# Shaping a minibinder for a Microbacterium HTH protein

A histidine near the N-terminus supplies the only aromatic ring in the target site, a surface otherwise rich in glycine, small polar residues and aliphatic side chains. The target is an HTH domain-containing protein from Microbacterium, possibly represented here by a single domain, and its partner is an 88-residue minibinder.

Target sequence: MTSQTPHLVEELRAMIDDERISLEAVHRITGIEIESLQSFLDEDGSQAGVDLLMAETPLMPGDGGRLSTLIAQLTGGLQIDDDERVKSILESLVGVCGLTERNLARLLEVDESVVSSALDDISTVPAASRYKLGVRGSYLINAANQARR

Starting binder: SKISAKEIVEGFRAFVEKGDAEKLKALFVKAGLSKEDADKIIKKKKEDLKEVYSSFKNGPGSASQAKIIFKYFLKDKLSKEKWEKIID

Predicted complex (target, then binder):
Amino acid sequence: MTSQTPHLVEELRAMIDDERISLEAVHRITGIEIESLQSFLDEDGSQAGVDLLMAETPLMPGDGGRLSTLIAQLTGGLQIDDDERVKSILESLVGVCGLTERNLARLLEVDESVVSSALDDISTVPAASRYKLGVRGSYLINAANQARR
Amino acid sequence: SKISAKEIVEGFRAFVEKGDAEKLKALFVKAGLSKEDADKIIKKKKEDLKEVYSSFKNGPGSASQAKIIFKYFLKDKLSKEKWEKIID
């Protein structure tokens, strides 16, 4: 058999069939019109779905990027290891937001050594501390994103 | 297996913020696309590329998410063997 990766349309169709997401939710998240999403989902699966080289698509410019990103996040993104996700949250707070490890320790109410250990080797951090880092770190990312809008 | 999050972010940033497509073209070729296909994507899918960059520029865990977002952007254009190995 060919080693073709399942097409994006087939992945989205499967997620809807499995009730992992509804068409209405895709519409609300991406802003893509329901009719356009229906046309995308009704395309023949033997076609390449949204072929990047095709001249015509039922999606408006930019919709394909938003849709492929949502599919990526709900499939590959959710499969990222939880510990790696917590570490990545902290790395983003430091590298993108510019918070120091000391800032994080104070904001998250953990010892500075816990922050540095999580950035270096999160497997050495107790599970209760990893939970706190993940929950509060996610909150800080959301707060930073809302302030930058 | 060789494409880093830094390469992805830098390639998209240079293109979207500065109009310099050279790093992004090289990135697509490194991922397994021909020079011609890389050029076509950049010319025909500029708005899609802007939306992809916006999605990982500001999101939680932006470096790790850039890999997954980039990988799925190329899902329909690469063989399974190449697609599974572009970022490990």

All the structures are models, and every gain, loss or tie described is a computational estimate, not a measurement.

In the starting model, the binder's third and fourth helices lie against the target stretch from P61 to G76. The binder loop joining them reaches toward the target's S92 and I141, while the fourth helix ends beside the target's H7 and L8. Each round edits the parent, the best design so far, and is compared with it.

## The edges of the site

What happens when the binder takes D37->N in its third helix and G59->I in the loop after it?

Result: The pair outperforms the parent in silico, and both edits pass into the new parent. G59 only grazes the target's I141 and N145. I59 packs against the target's V96, C97, A144, N145 and R148, and its backbone hydrogen-bonds to N145. N37 brushes the target's L53, where D37 has no steady contact.

The neighboring contacts shift too. The binder's K57 and P60 gain backbone hydrogen bonds to the target's R148 and S92, respectively, while its S62 and S64 lose their bonds to the target's S92 and S88. A branched hydrocarbon covering a partly nonpolar patch is the likeliest source of the gain, though neither edit is tried alone.

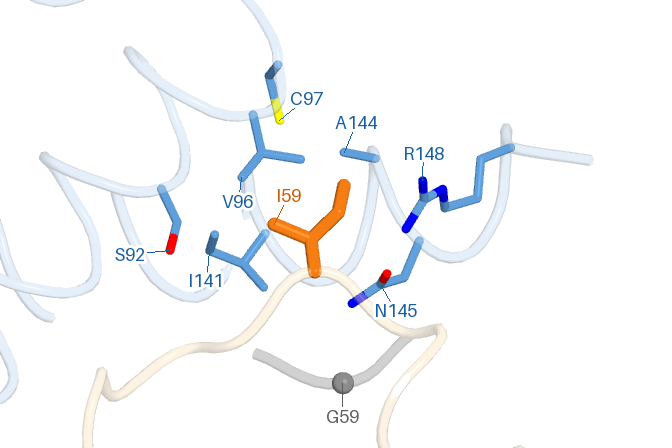
G59->I beside the target's V96, C97, A144 and N145, with the old binder laid onto the new pose, the old residue in gray, the new one in orange and target residues in blue. The close-ups each come from a single predicted structure, whose polar contacts are dashed; the text follows the consensus of the predictions, so the two can differ.

How does K80->Q, in the binder's fifth helix, affect the design?

Result: It ties with the parent in silico and is not kept. Both side chains hydrogen-bond to the backbone of the target's S3, and packing merely slides from the target's S3 and Q4 to Q4 and T5. An amide can donate a hydrogen bond just as lysine can, so the positive charge seems unnecessary.

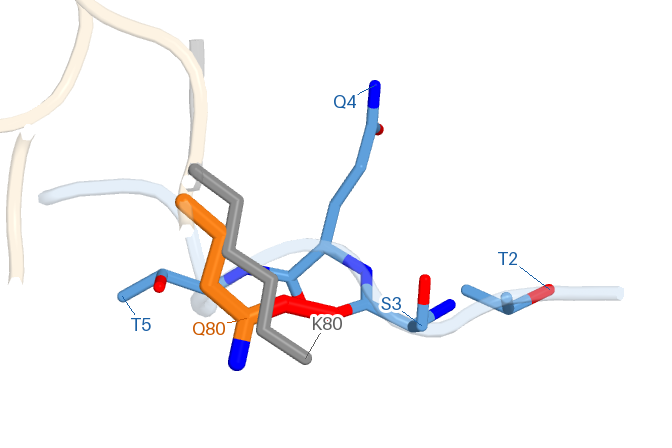
K80->Q next to the target's S3, Q4 and T5.

What does I41->M do in the binder's third helix?

Result: The design stays level in silico, so the parent keeps isoleucine. I41 makes no steady contact in this comparison, whereas the longer, more flexible methionine rests on the target's L53. The pairing is chemically reasonable, but an added contact does not necessarily improve a design.

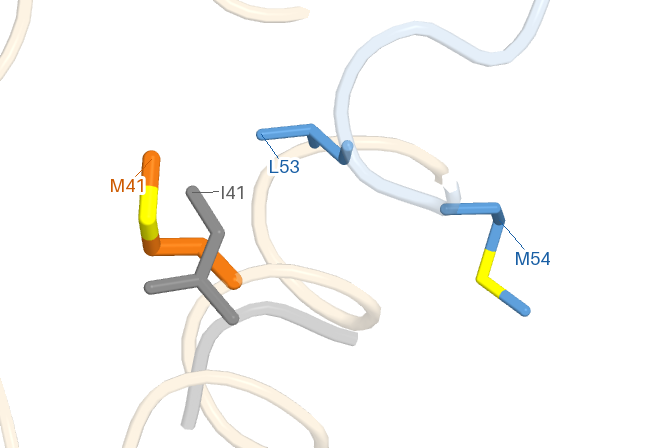
I41->M with the target's L53 and M54.

## The target's central helix and the loop before it

How do I69->N and Y72->R, both in the binder's fourth helix, fare together?

Result: They underperform the parent by a wide margin in silico and are dropped. The binder's I69 packs against the target's T69 and Q73, while N69 offers only a hydrogen bond to Q73. The ring of Y72 lies on the target's I71, A72 and T75, and the tyrosine also hydrogen-bonds to T75. R72 still touches I71 and A72 and forms a salt bridge with the target's E11, but it leaves T75.

Nearby, the binder's K75 stops packing on the target's L8 and E11, and its D76 loses a hydrogen bond to the target's H7. New polar contacts elsewhere do not compensate. Trading nonpolar surface for groups that are costly to remove from water may explain the loss, but the blame cannot be divided between the edits.

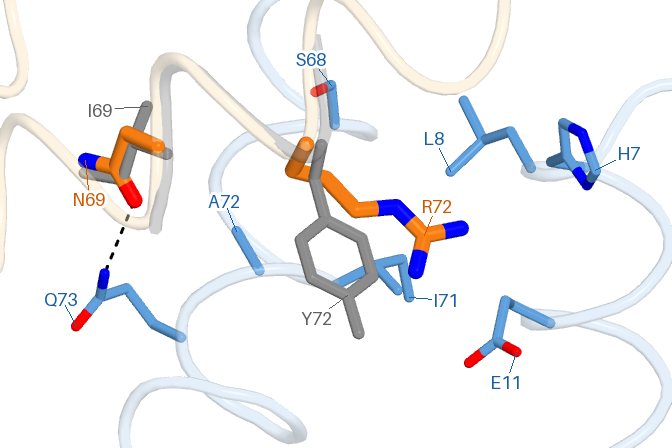
Y72->R and I69->N among the target's E11, I71, A72 and Q73.

What comes of S55->A, toward the end of the binder's third helix?

Result: No real difference emerges in silico, and serine stays. Either residue just skims the target's T69, which suggests that the hydroxyl contributes little to the interface.

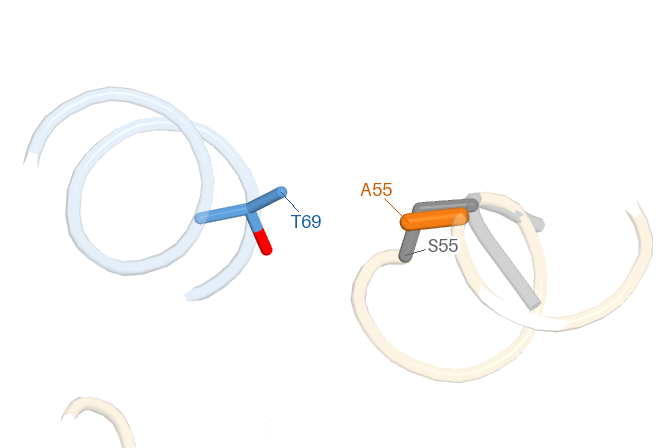
S55->A near the target's T69.

What about D48->L, midway along the same helix?

Result: This edit heavily underperforms in silico and is discarded. The binder's D48 nestles against the target's G62, G64 and G65 and hydrogen-bonds to the backbone of G62. Glycines leave the backbone exposed, and a short carboxylate is well suited to accepting a hydrogen bond from it. Leucine's side chain cannot do that. The model finds no reliable placement for the edited binder, so its contacts cannot be interpreted, but D48 plausibly helps anchor the complex.

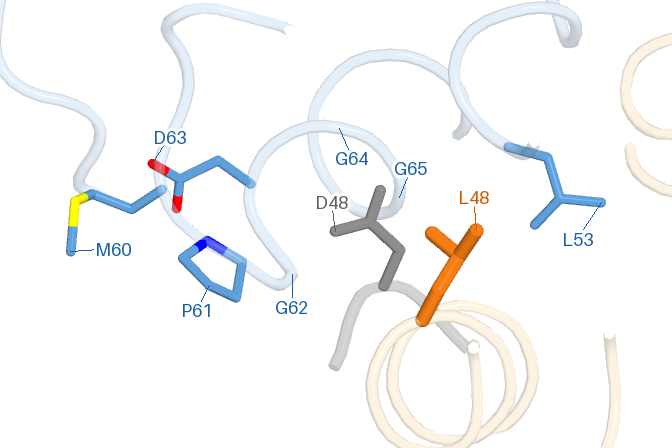
D48->L by the target's P61, G62, G64 and G65.

What is the effect of E47->R, one position earlier in the binder?

Result: In silico it matches the parent, which goes forward unchanged. Glutamate and arginine both lean on the target's P61. Proline is uncharged, and either side chain can probably offer it a hydrocarbon stem, making the charge at the tip unimportant.

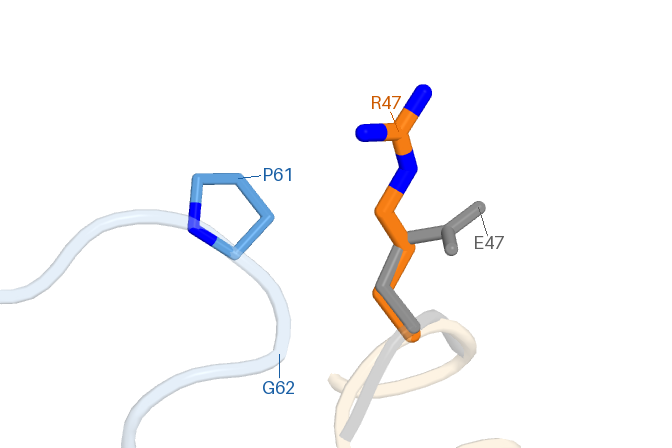
E47->R alongside the target's P61 and G62.

## The far end of the binder's third helix

How does the binder respond to K57->F?

Result: It underperforms badly in silico, and lysine is retained. K57 hydrogen-bonds through its backbone to the target's R148, whereas F57 packs against that arginine without the bond. In the adjoining binder loop, N58 loses contact with the target's N145, and I59 comes away from the target's V96 and C97. Aromatic rings often pair well with arginine, but this one appears to unsettle the loop. Even a backbone contact can depend on which side chain is present.

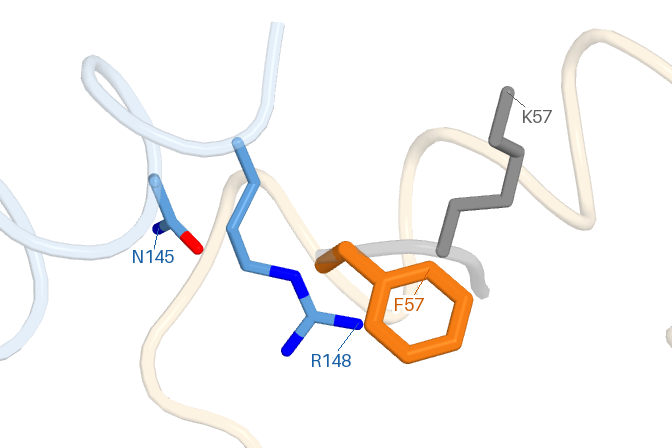
K57->F with the target's N145 and R148.

And how does it respond to V52->Y?

Result: The variant underperforms the parent by a long way in silico and is set aside. The binder's V52 fits against the target's G65, while tyrosine makes only glancing contact with the target's G65, S68 and T69. Despite some new contacts elsewhere, the binder's D48, I59 and Y72 lose packing on the target's G62, N145 and I71, respectively. Helices can approach closely at a glycine, and the large ring probably spoils that close fit.

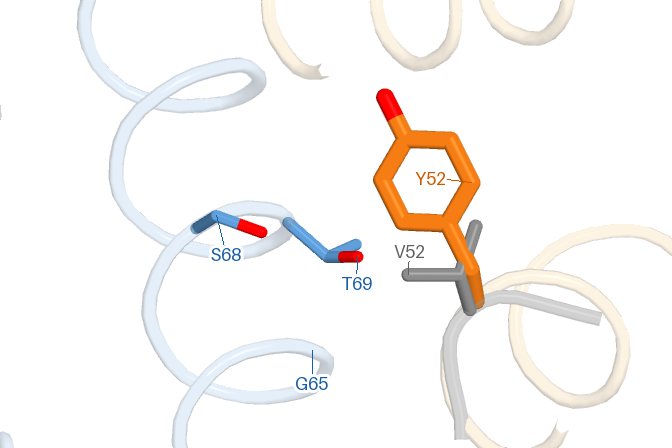
V52->Y facing the target's G65, S68 and T69.

## Along the binder's third and fourth helices

What follows from pairing E47->L in the binder's third helix with D76->E in its fourth?

Result: Together they underperform severely in silico, and neither is kept. L47 rests on the target's P61, as glutamate does. The binder's D76 packs on the target's H7 and L8, hydrogen-bonding to H7 and to the backbone of L8. E76 has neither bond and only light contact. The binder's K75 also loses packing on the target's H7 and L8, and its K57 loses the bond to the target's R148.

Glutamate keeps the charge, but its extra methylene may put the carboxylate out of position. Because position 47 tolerates arginine, D76->E is the stronger suspect, although this round does not isolate it.

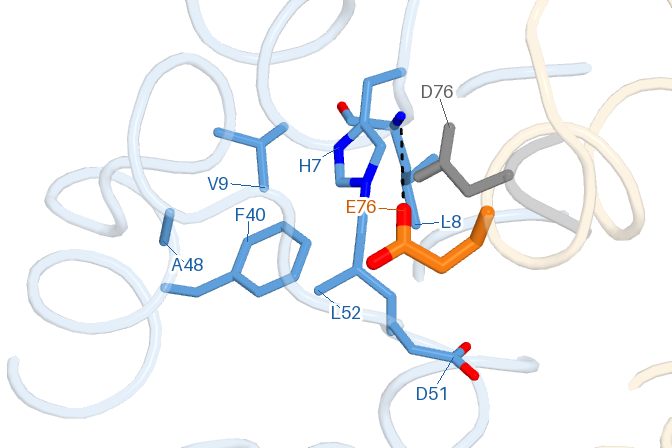
D76->E near the target's H7, L8 and L52.

Where do E51->A in the binder's third helix and A63->V in its loop leave the design?

Result: It comes out even in silico, and the parent stands. A51 still packs on the target's G62, G65 and R66 but gives up the salt bridge to R66. V63 merely brushes the target's S88, to which A63 makes a backbone hydrogen bond. Neither polar link looks essential, though the two edits could have offsetting effects.

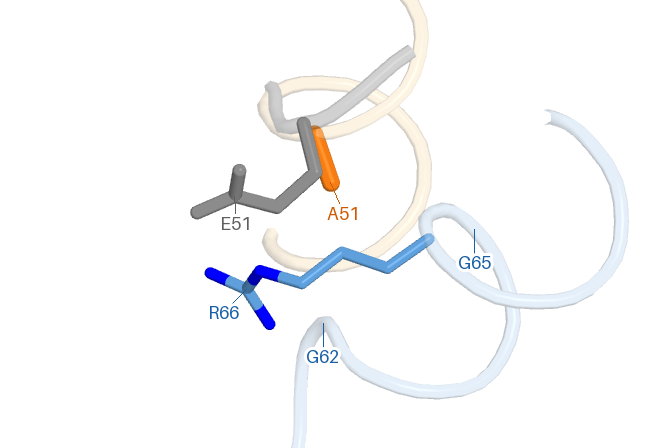
E51->A against the target's G62, G65 and R66.

What does I69->K do on its own in the binder's fourth helix?

Result: Lysine underperforms isoleucine in silico and is not adopted. Both pack on the target's T69 and Q73, so the local contacts do not explain the drop. Farther off, the binder's I59 loses packing on the target's N145. A preference for a branched, nonpolar residue at 69 would fit both this round and the earlier one containing asparagine.

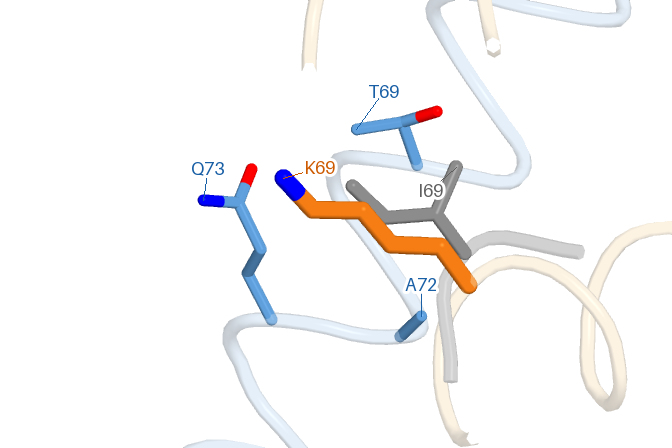
I69->K beside the target's T69, A72 and Q73.

## Where the binder's fourth helix ends

How does K77->Y change the binder?

Result: The edit outperforms the parent in silico and is carried forward. K77 forms a salt bridge with the target's D51 in the starting model, but has no steady target contact in the parent. Y77 packs on the target's L53, and a broad, rigid ring plausibly covers that leucine better than a mobile, charged chain does. The gain comes even though the binder's D76 loses its hydrogen bond to the target's H7.

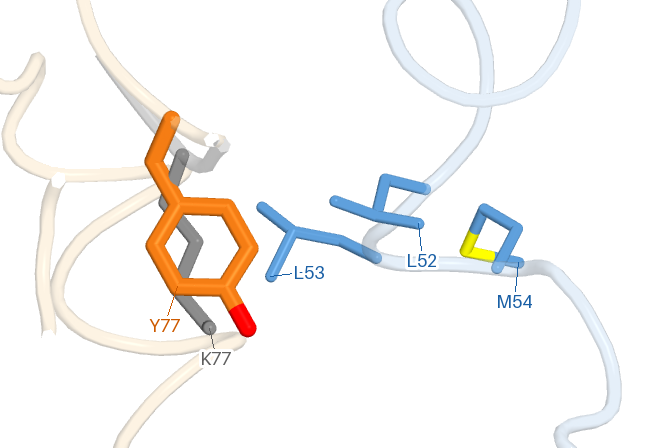
K77->Y with the target's L52, L53 and M54.

What happens with D76->I, right beside that tyrosine?

Result: In silico the design underperforms its parent, so aspartate remains. D76 touches the target's H7, L8 and L52 and hydrogen-bonds to the backbone of L8. Isoleucine packs on the target's L8, G64 and S68, but its side chain cannot make that bond. The binder's K75 gains backbone hydrogen bonds with the target's H7 and L8 while losing its bond to the target's P6. As with glutamate, the likely problem is the loss of a short, well-placed hydrogen-bond acceptor.

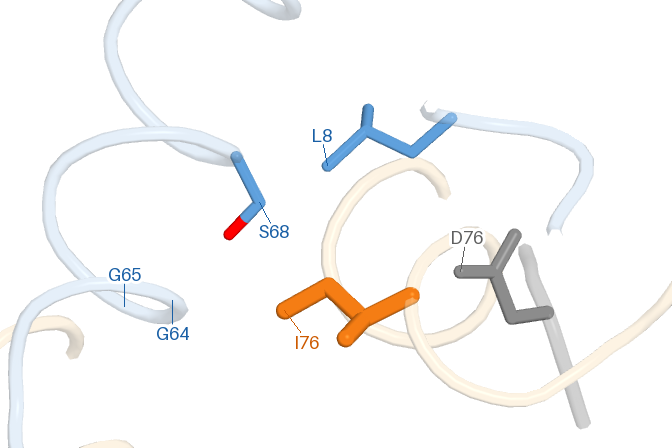
D76->I near the target's L8, G64, G65 and S68, with the old binder laid onto the new pose.

## The periphery of the interface

What do L49->I in the binder's third helix and I86->L in its fifth do together?

Result: The pair is on a par with the parent in silico and is not taken up. Neither position contacts the target steadily, before or after, and each swap preserves size and nonpolar character. The accompanying shifts, such as the binder's K45 touching the target's L53 while its N37 withdraws, have no evident net effect.

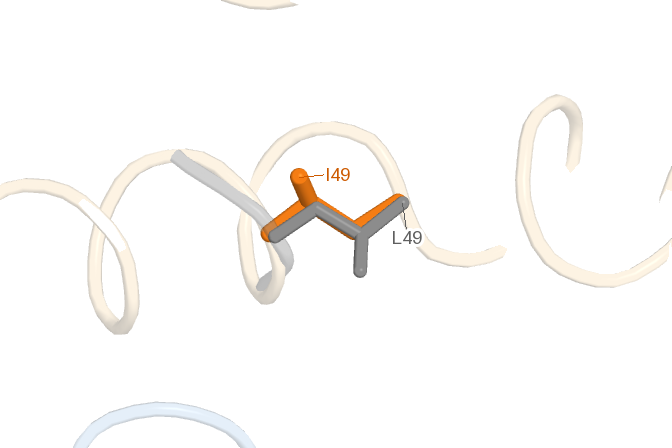
L49->I, with no target residue close enough to be drawn.

How do K44->N in the binder's third helix and Q65->L in its fourth compare with the parent?

Result: They neither outperform nor underperform it in silico, and both are left behind. K44 grazes the target's L53 and M54, while N44 has no steady contact. At binder position 65, glutamine and leucine alike only skim the target's Q73. Such faint contacts probably leave little to gain or lose.

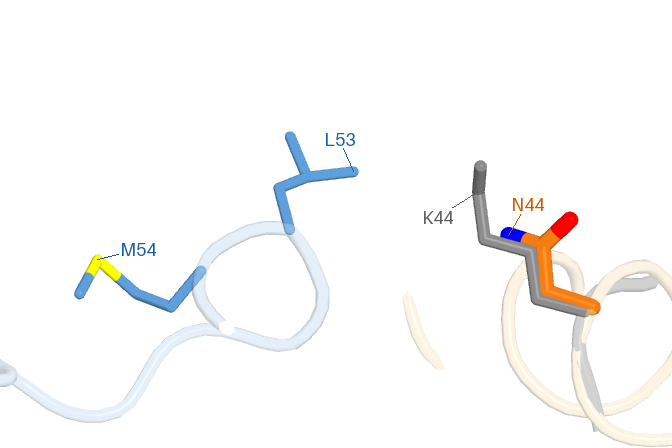
K44->N by the target's L53 and M54.

What about K44->H alone?

Result: It draws with the parent in silico, so the binder keeps lysine. Histidine packs on the target's M54, and the binder's K45 picks up contact with the target's L53. A ring against methionine is a reasonable match, yet position 44 appears indifferent among the side chains tried.

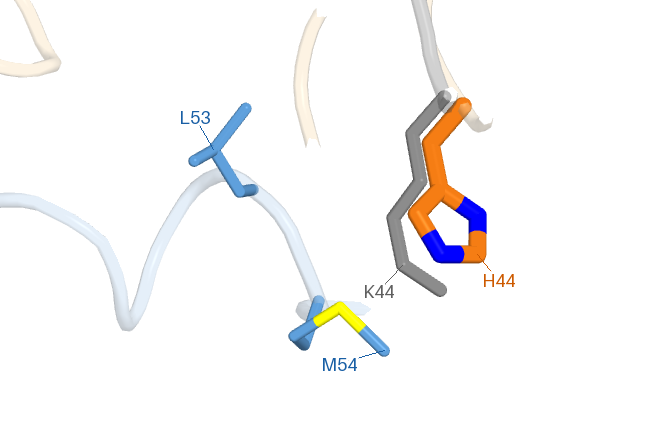
K44->H next to the target's L53 and M54.

## The assembled interface

The best design carries D37->N, G59->I and K77->Y. It outperforms the starting binder by a large margin in silico, and its interface is predicted with confidence.

Final binder: SKISAKEIVEGFRAFVEKGDAEKLKALFVKAGLSKENADKIIKKKKEDLKEVYSSFKNIPGSASQAKIIFKYFLKDYLSKEKWEKIID

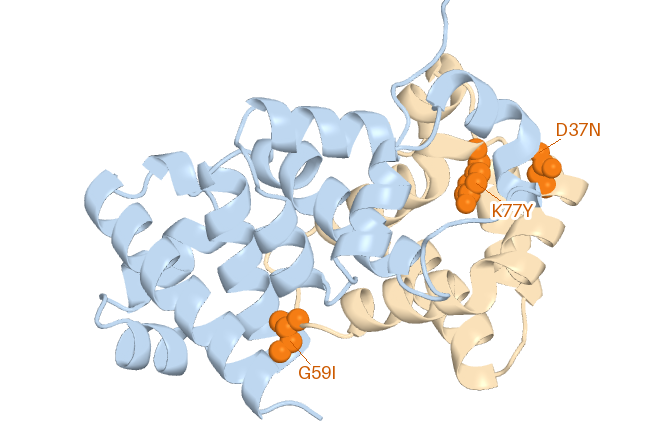
The whole final complex, with the target in pale blue, the binder in pale orange and side chains that differ from the start as orange spheres.

What does this target want from a binder?

The predictions favor short aspartates at binder positions 48 and 76, hydrogen-bonded to the backbone of the target's G62 and L8. They also favor a compact valine at binder position 52 against the target's G65, and isoleucine at 69 against the target's T69. The binder's Y72 spans the target's I71, A72 and T75, though it is only tested alongside another edit.

On the flanks, the models favor tyrosine at binder position 77 over the target's L53. They probably also favor a branched, nonpolar residue at 59 over the target's V96, C97 and A144, with the binder's K57 left in place beside it. Binder positions 41, 44, 55 and 80 accept the substitutions tried, and 47 accepts a charge reversal.

The predictions argue against aromatic bulk at binder positions 52 and 57, lysine at 69, and nonpolar replacements for either aspartate. Lengthening D76 to glutamate also looks risky, as does putting asparagine at 69 together with arginine at 72.